# A nanobody against thioredoxin from Rubinisphaera brasiliensis

The most distinctive residue of this site is a tryptophan in a surface loop, just ahead of the cysteine pair typical of thioredoxins. The target was thioredoxin from Rubinisphaera brasiliensis, and the binder was a nanobody (VHH). All structures and effects on binding described here are a computational model's best guesses, and none was measured.

Target sequence: MAVKHANDSTFSQAVLQSNVPVLVDFHADWCPPCRMMDSTVNEIADELGPNADVVKVNVDDAQETAASYGIRSIPTFAVVHNGQVQTQLTGVVPKDQLLTELQRFTTM

Starting nanobody: DVQLQESGGGLVQAGGSLRLSCAASGSIDSLFAIGWWRQAPGKEREFVARIDIYGRTALADSVKGRFTISIDSAENTLALQMNRLKPEDTAVYYCFAMYWGDYWGQGTQVTVSS

This is the structural model for those sequences.
Amino acid sequence: MAVKHANDSTFSQAVLQSNVPVLVDFHADWCPPCRMMDSTVNEIADELGPNADVVKVNVDDAQETAASYGIRSIPTFAVVHNGQVQTQLTGVVPKDQLLTELQRFTTM
Amino acid sequence: DVQLQESGGGLVQAGGSLRLSCAASGSIDSLFAIGWWRQAPGKEREFVARIDIYGRTALADSVKGRFTISIDSAENTLALQMNRLKPEDTAVYYCFAMYWGDYWGQGTQVTVSS
């Protein structure tokens, strides 16, 4: 499953209306810690395949979305399931921690 | 570690102007981003304006056309020029910087009377 991208106009369809749990990666081009996480989120998307989605949201292209979820620092990772944020983690986060949070909502 | 100190807040009548300043302890030009957030009584802290390391600015829709954000590299300060102030701009304004961590100033009160 490839990593998806969303902005203010596509966030609801990509994240809130998803039939699987979604790992949302709030990031920006000016954020080196965000880029450090790129390989981790790609690995998560590959490992979970169709059982979850990974959606990247650039805060400079999605200012309303970032504001509505209280995103003050990046990177921030949100686990969204059935349109509701279940967990929010900020900073450089270990892969296993992101997987653990996301897999709470996957069907095995 | 980045220390931030705001100044320039105060009381102003609607339609007036204020200029906020934020002094940084390290080189302001090396930060990934620096900007302003504000918190009105009973509300959550909200984004106002940011300059990133590439020099690009972002402003909240509610302040576009009225507020200008800038850096004075020689003084190592961030400024927020606030024009045509409205009572709804009343809030504590916080300087915020991002580097390898999040850094917040103490806040400065801006009060806009009608």
């Amino acid at each position: 499953m490839a990593v998806k991208h969303a902005n203010d106009s596509t966030f609801s369809q990509a994240v809130l209306q998803s039939n699987v749990p979604v790992l949302v990666d709030f990031h920006a081009d000016w954020c080196p810690p965000c880029r450090m996480m790129d390989s981790t989120v790609n690995e998560i998307a590959d490992e979970l395949g169709p059982n979850a989605d990974v959606v990247k949201v650039n805060v400079d292209d999605a200012q309303e979305t970032a504001a509505s979820y209280g995103i003050r620092s990046i990177p921030t990772f949100a686990v969204v399931h059935n349109g509701q944020v279940q967990t929010q983690l900020t900073g450089v986060v270990p892969k296993d921690q992101l997987l653990t949070e996301l897999q709470r909502f996957t069907t095995m | 570690d980045v220390q931030l100190q705001e100044s320039g807040g105060g009381l102003v009548q609607a339609g007036g102007s204020l200029r906020l300043s934020c002094a940084a302890s390290g080189s302001i030009d090396s930060l990934f981003a620096i900007g302003w957030w504000r918190q009105a009584p009973g509300k959550e802290r909200e984004f106002v304006a940011r300059i990133d390391i590439y020099g690009r600015t972002a402003l909240a829709d509610s302040v576009k056309g009225r507020f200008t954000i800038s850096i004075d590299s020689a003084e190592n300060t961030l400024a927020l020029q606030m024009n045509r102030l409205k009572p709804e701009d009343t809030a504590v304004y916080y300087c915020f910087a991002m580097y390898w961590g999040d850094y917040w100033g103490q806040g400065t009160q801006v009060t806009v009377s009608s």

Numbering is sequential along each chain and follows no antibody scheme. Around the target's tryptophan, W30, lay a nonpolar helical patch (P32, P33 and M36), the acidic loop residues D29 and D60, and a loop carrying R72, S73 and I74.

In the starting model, the binder surrounded target W30 with A33 from CDR1, with R50, D52 and Y54 from CDR2, and with M98 from CDR3. Binder F32 and W100 covered the prolines, while framework W37 rested against target R72.

## Y54D

The CDR2 mutation Y54D ranked lower than the starting design. Binder Y54 had leaned on target W30, whereas the aspartate variant could not be placed reliably. Trading a ring for a negative charge near target D29 may have been unfavorable.

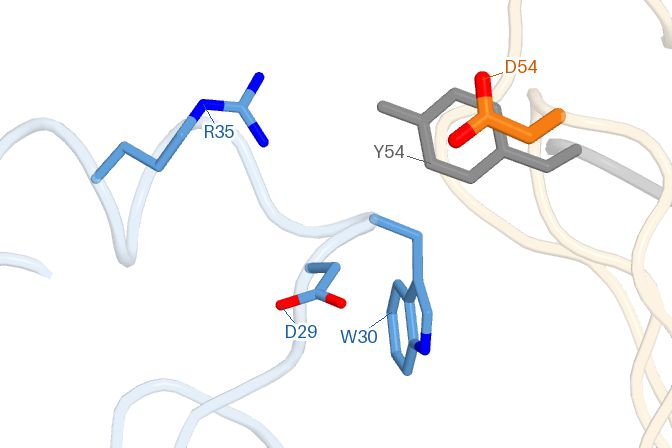
Binder mutation Y54D, with the old side chain in gray, the new one in orange, and target D29, W30 and R35 in blue. Only one of the repeated predictions is pictured each time, with dashes for its possible hydrogen bonds; the text counts only contacts that most of the models share.

## R50H

R50H, also in CDR2, underperformed the starting design by a wide margin in silico. The arginine had both packed against target W30 and formed a salt bridge with target D60. No dependable pose emerged for the variant. Histidine is shorter and mostly neutral, so it probably could not fill both roles.

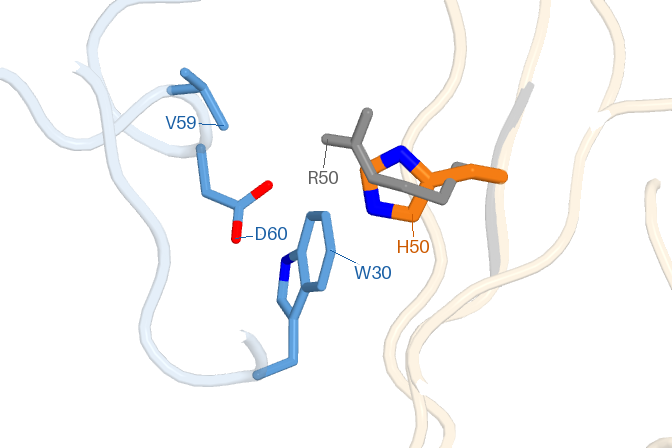
R50H overlaid on the earlier pose, with target W30, V59 and D60.

## W100I

With W100I in CDR3, the nanobody ranked far below the starting design. The broad indole had covered target P32, P33 and M36, and without it the binding position was uncertain. Isoleucine is also hydrophobic, which suggests that this patch needed the size or flat face of the ring.

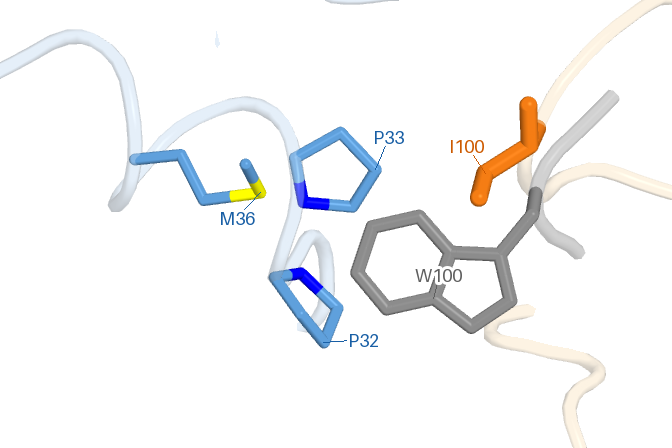
W100I superimposed on the earlier pose, beside target P32, P33 and M36.

## Y54V

Y54V ranked far lower than the starting design, which remained the best design so far. The tyrosine that had met target W30 was gone, and the model did not settle on a complex. Valine adds no charge, so lost packing or a poor fit of its branched side chain to the loop was a likelier cause.

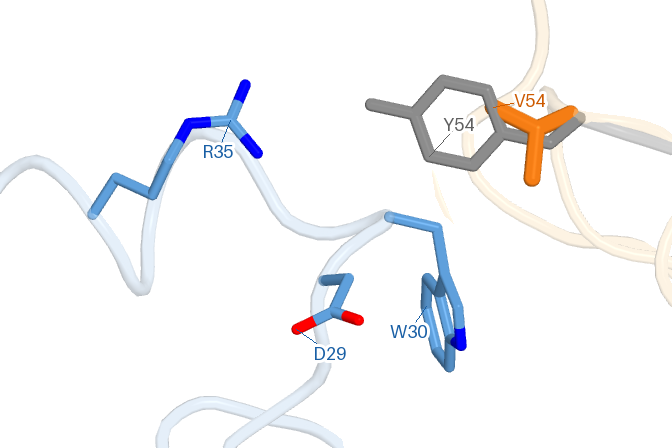
Y54V laid onto the earlier pose, near target D29, W30 and R35.

## Y54N and F96W

Together, Y54N in CDR2 and F96W in CDR3 greatly outperformed the starting design in silico, and both were carried forward. Unlike the tyrosine, binder N54 made no consistent contact with the target. Binder F96 had only grazed target R72, and W96 grazed both R72 and W30. Elsewhere, binder M98 lost its packing against target I74.

These contacts did not explain so large a gain. Asparagine often suits turns, and a larger ring might fill space beside the target's tryptophan, but neither mutation was tested alone, so neither could be credited.

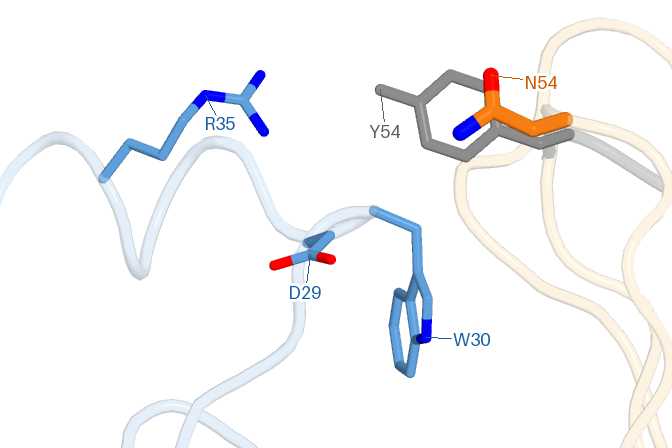
Y54N, shown with target D29, W30 and R35.

## M98F

The CDR3 mutation M98F ranked higher than the double mutant and was kept. In that design, binder M98 had touched target W30 and P33. Phenylalanine preserved both contacts and added target C31, although binder F32 no longer packed on target P33. A rigid ring plausibly fitted the nonpolar surface between tryptophan and proline better than a flexible methionine did.

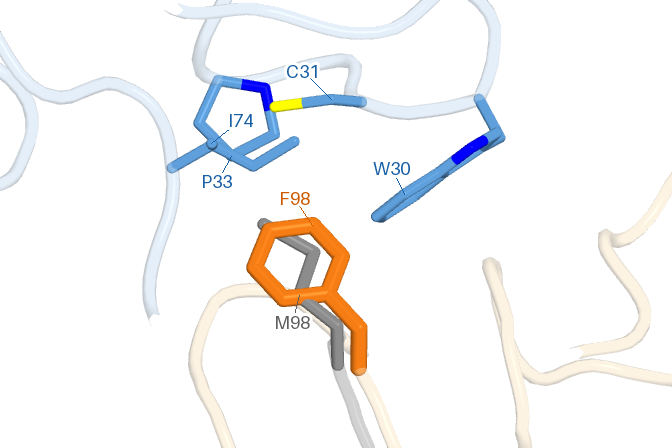
M98F among target W30, C31, P33 and I74.

## W96D

W96D sharply underperformed the best design so far in silico. By this stage, with F98 present, binder W96 sat against target W30. The aspartate variant gave no trustworthy pose, perhaps because it removed that packing and put a charge where water would have little access.

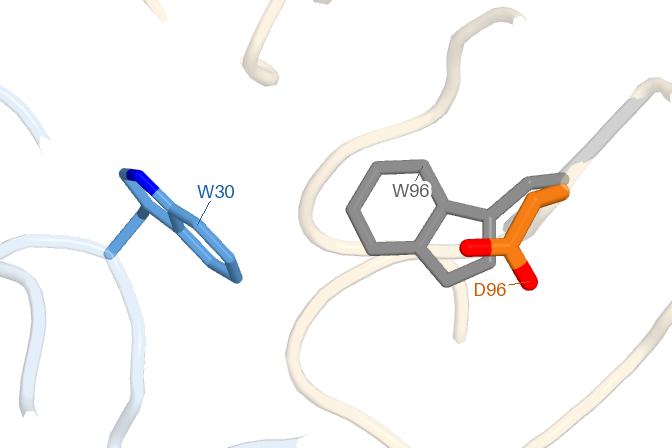
W96D overlaid on the earlier pose, next to target W30.

## F32Y and A33V

The CDR1 pair F32Y and A33V ranked far below the best design so far. Binder F32 had rested on target P32, and binder A33 on target W30, but the variant's placement was unresolved. Valine may have crowded the tryptophan, or the new hydroxyl may have suited the proline patch poorly. This variant could not separate the two effects.

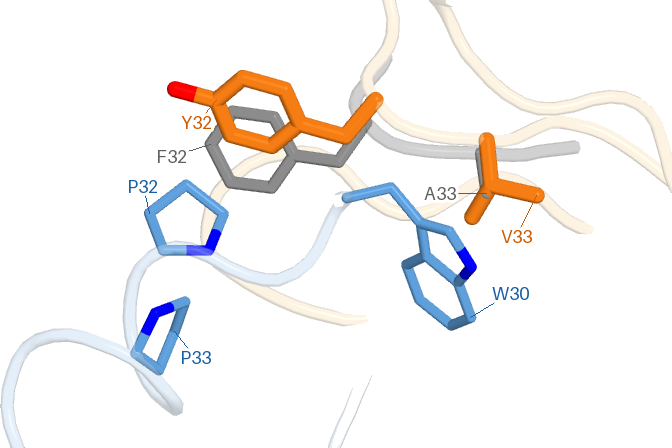
F32Y and A33V, with target W30, P32 and P33.

## F32L

Made alone, F32L also ranked far lower than the best design so far. The ring that had contacted target P32 was removed, and no reliable arrangement took its place. Aromatic faces stack well against proline, an interaction that leucine presumably could not reproduce despite being nonpolar.

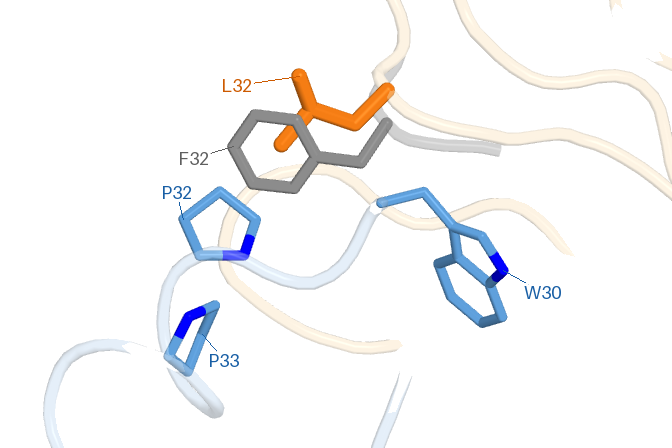
F32L beside target W30, P32 and P33.

## L59F

L59F in CDR2 ranked about level with the best design so far and was not kept. Leucine and phenylalanine alike only brushed target Q63. The position apparently lay too far toward the edge of the interface for the extra bulk to matter.

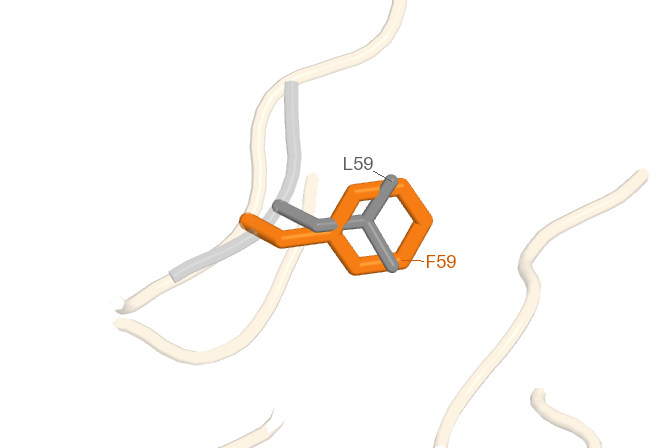
L59F, with no target residue near enough to be drawn.

## R50V

In silico, R50V heavily underperformed the best design so far. It removed the arginine that had lain along target W30 and paired with target D60, and the complex became uncertain. Valine offers nonpolar surface but neither reach nor charge, so the result supported the reading of R50H.

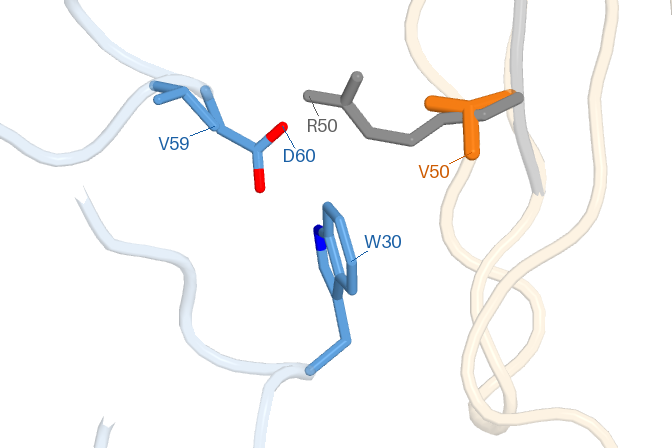
R50V superimposed on the earlier pose, with target W30, V59 and D60.

## R50H and F98L

Combining R50H with F98L gave a variant that ranked far lower than the best design so far. It gave up the arginine's links to target W30 and D60 as well as the ring that met target W30, C31 and P33, and it yielded no credible pose. Because R50H had already been very costly alone, little could be learned about leucine at binder position 98.

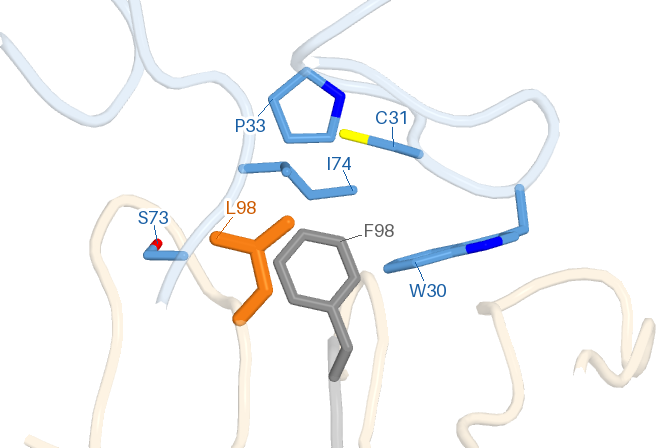
F98L, shown with target W30, C31, P33, S73 and I74.

## A58L

A58L in CDR2 outperformed the best design so far in silico and joined Y54N, F96W and M98F. Alanine had scarcely reached target D60 and Q63, whereas leucine packed against both. The longer side chain probably filled a gap beside the salt bridge made by binder R50. Even polar residues have carbon atoms on which a leucine can rest.

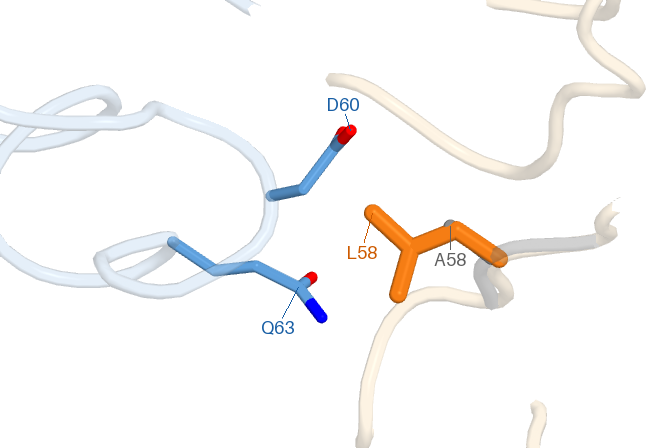
A58L next to target D60 and Q63.

## F98Q

F98Q ranked far below the best design so far, which now included L58. Glutamine kept the contact with target W30 and made a hydrogen bond to the backbone of target I74, but it lost target C31 and P33.

The changes spread across the interface. Binder L58 came away from target D60, binder W96 left target W30, and binder D102 lost its hydrogen bond to target S73. Binder F32 gained packing on target W30 and P33, while binder R45 approached the similarly charged target R72. The new contacts apparently could not repay the loss of a central ring and the shifts around it.

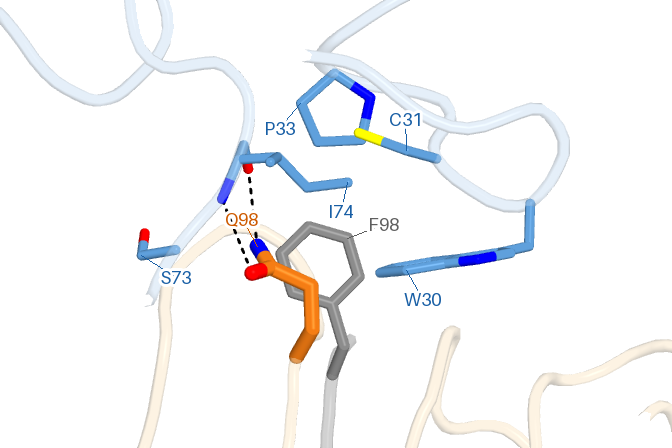
F98Q among target W30, C31, P33, S73 and I74.

## F32I

The F32I variant strongly underperformed the best design so far in silico. Phenylalanine had lain against target P32, and with isoleucine the nanobody could not be positioned with confidence. Leucine had behaved the same way, strengthening the inference that a flat ring mattered here.

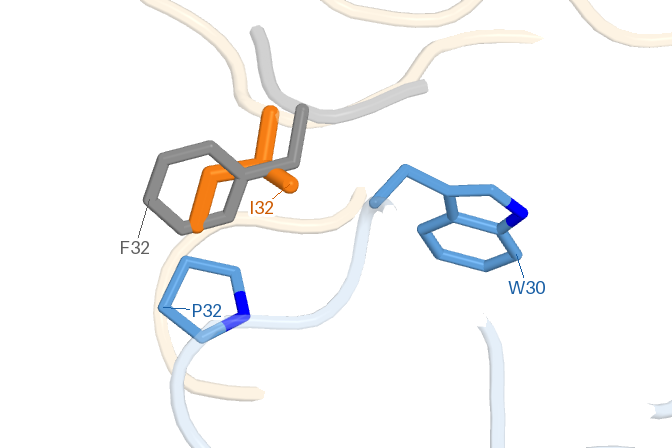
F32I beside target W30 and P32.

## F32Y and D102T

Pairing F32Y with the CDR3 mutation D102T produced a variant that ranked lower than the best design so far. Binder Y32 still packed on target P32. Binder T102 retained the hydrogen bond to target S73 but lacked the aspartate's packing against it. Either mutation could have caused the decline. Since tyrosine was compatible with a defined pose here, A33V became a stronger suspect in the earlier pair, though the backgrounds differed.

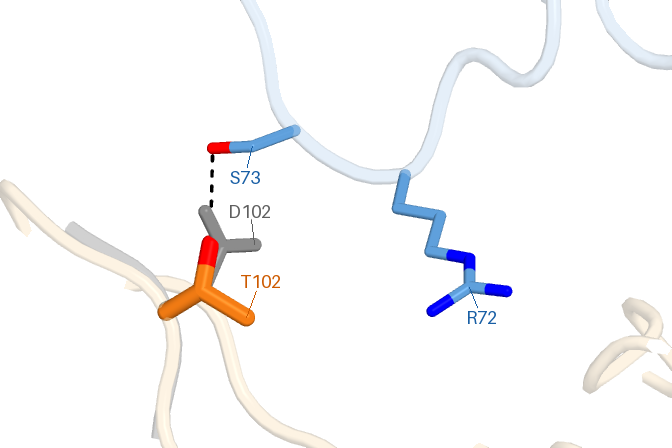
D102T, with target R72 and S73.

## D102F

D102F ranked far lower than the best design so far. The hydrogen bond to target S73 gave way to packing against target R72, S73 and I74. Binder F47 gained contact with target Q63, binder F98 reached target I74, and binder D52 was no longer near the like charge of target D60.

Against this, binder L58 lost target Q63, and binder R45 came close to target R72. The added packing was seemingly worth less than a hydrogen bond and a negative charge near that positively charged loop.

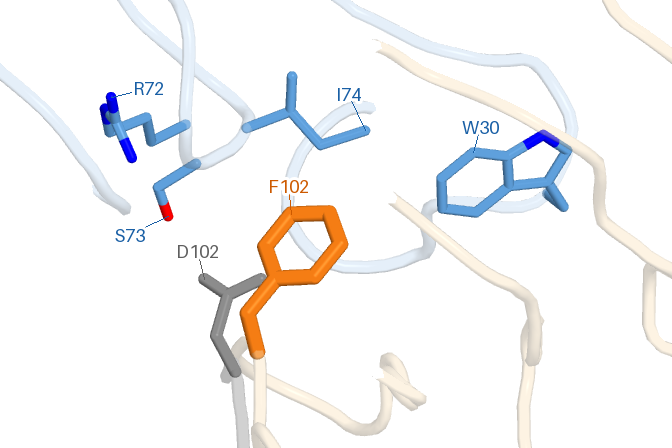
D102F near target W30, R72, S73 and I74.

## The resulting design

The best design overall carried Y54N, A58L, F96W and M98F. It ranked far higher than the starting nanobody, and its interface was predicted with confidence.

Final sequence: DVQLQESGGGLVQAGGSLRLSCAASGSIDSLFAIGWWRQAPGKEREFVARIDINGRTLLADSVKGRFTISIDSAENTLALQMNRLKPEDTAVYYCWAFYWGDYWGQGTQVTVSS

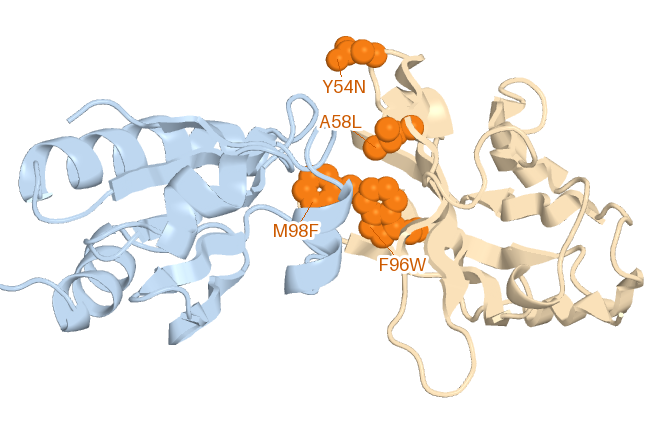
The whole final complex, with the target in pale blue, the binder in pale orange, and the side chains of Y54N, A58L, F96W and M98F as orange spheres.

## What this target wants from a binder

The predictions favored aromatic side chains over the target's tryptophan and prolines. Binder F98 spanned target W30, C31 and P33, binder W100 covered target P32, P33 and M36, and binder F32 rested on target P32. Binder W96 and the small A33 also bordered target W30, although the gain from W96 was seen only together with N54.

Around this core, the models preferred a long, positive arginine at binder position 50 to reach target D60, a leucine at 58 to pack against target D60 and Q63, and an aspartate at 102 to hydrogen bond with target S73. Enlarging binder position 59 made little difference.

The predictions argued against aliphatic replacements at binder positions 32 and 100, shorter residues at 50, aspartate or valine at 54, aspartate at 96, glutamine at 98 and phenylalanine at 102. New contacts at 98 and 58 were favored when they left the aromatic core and its polar anchors largely in place.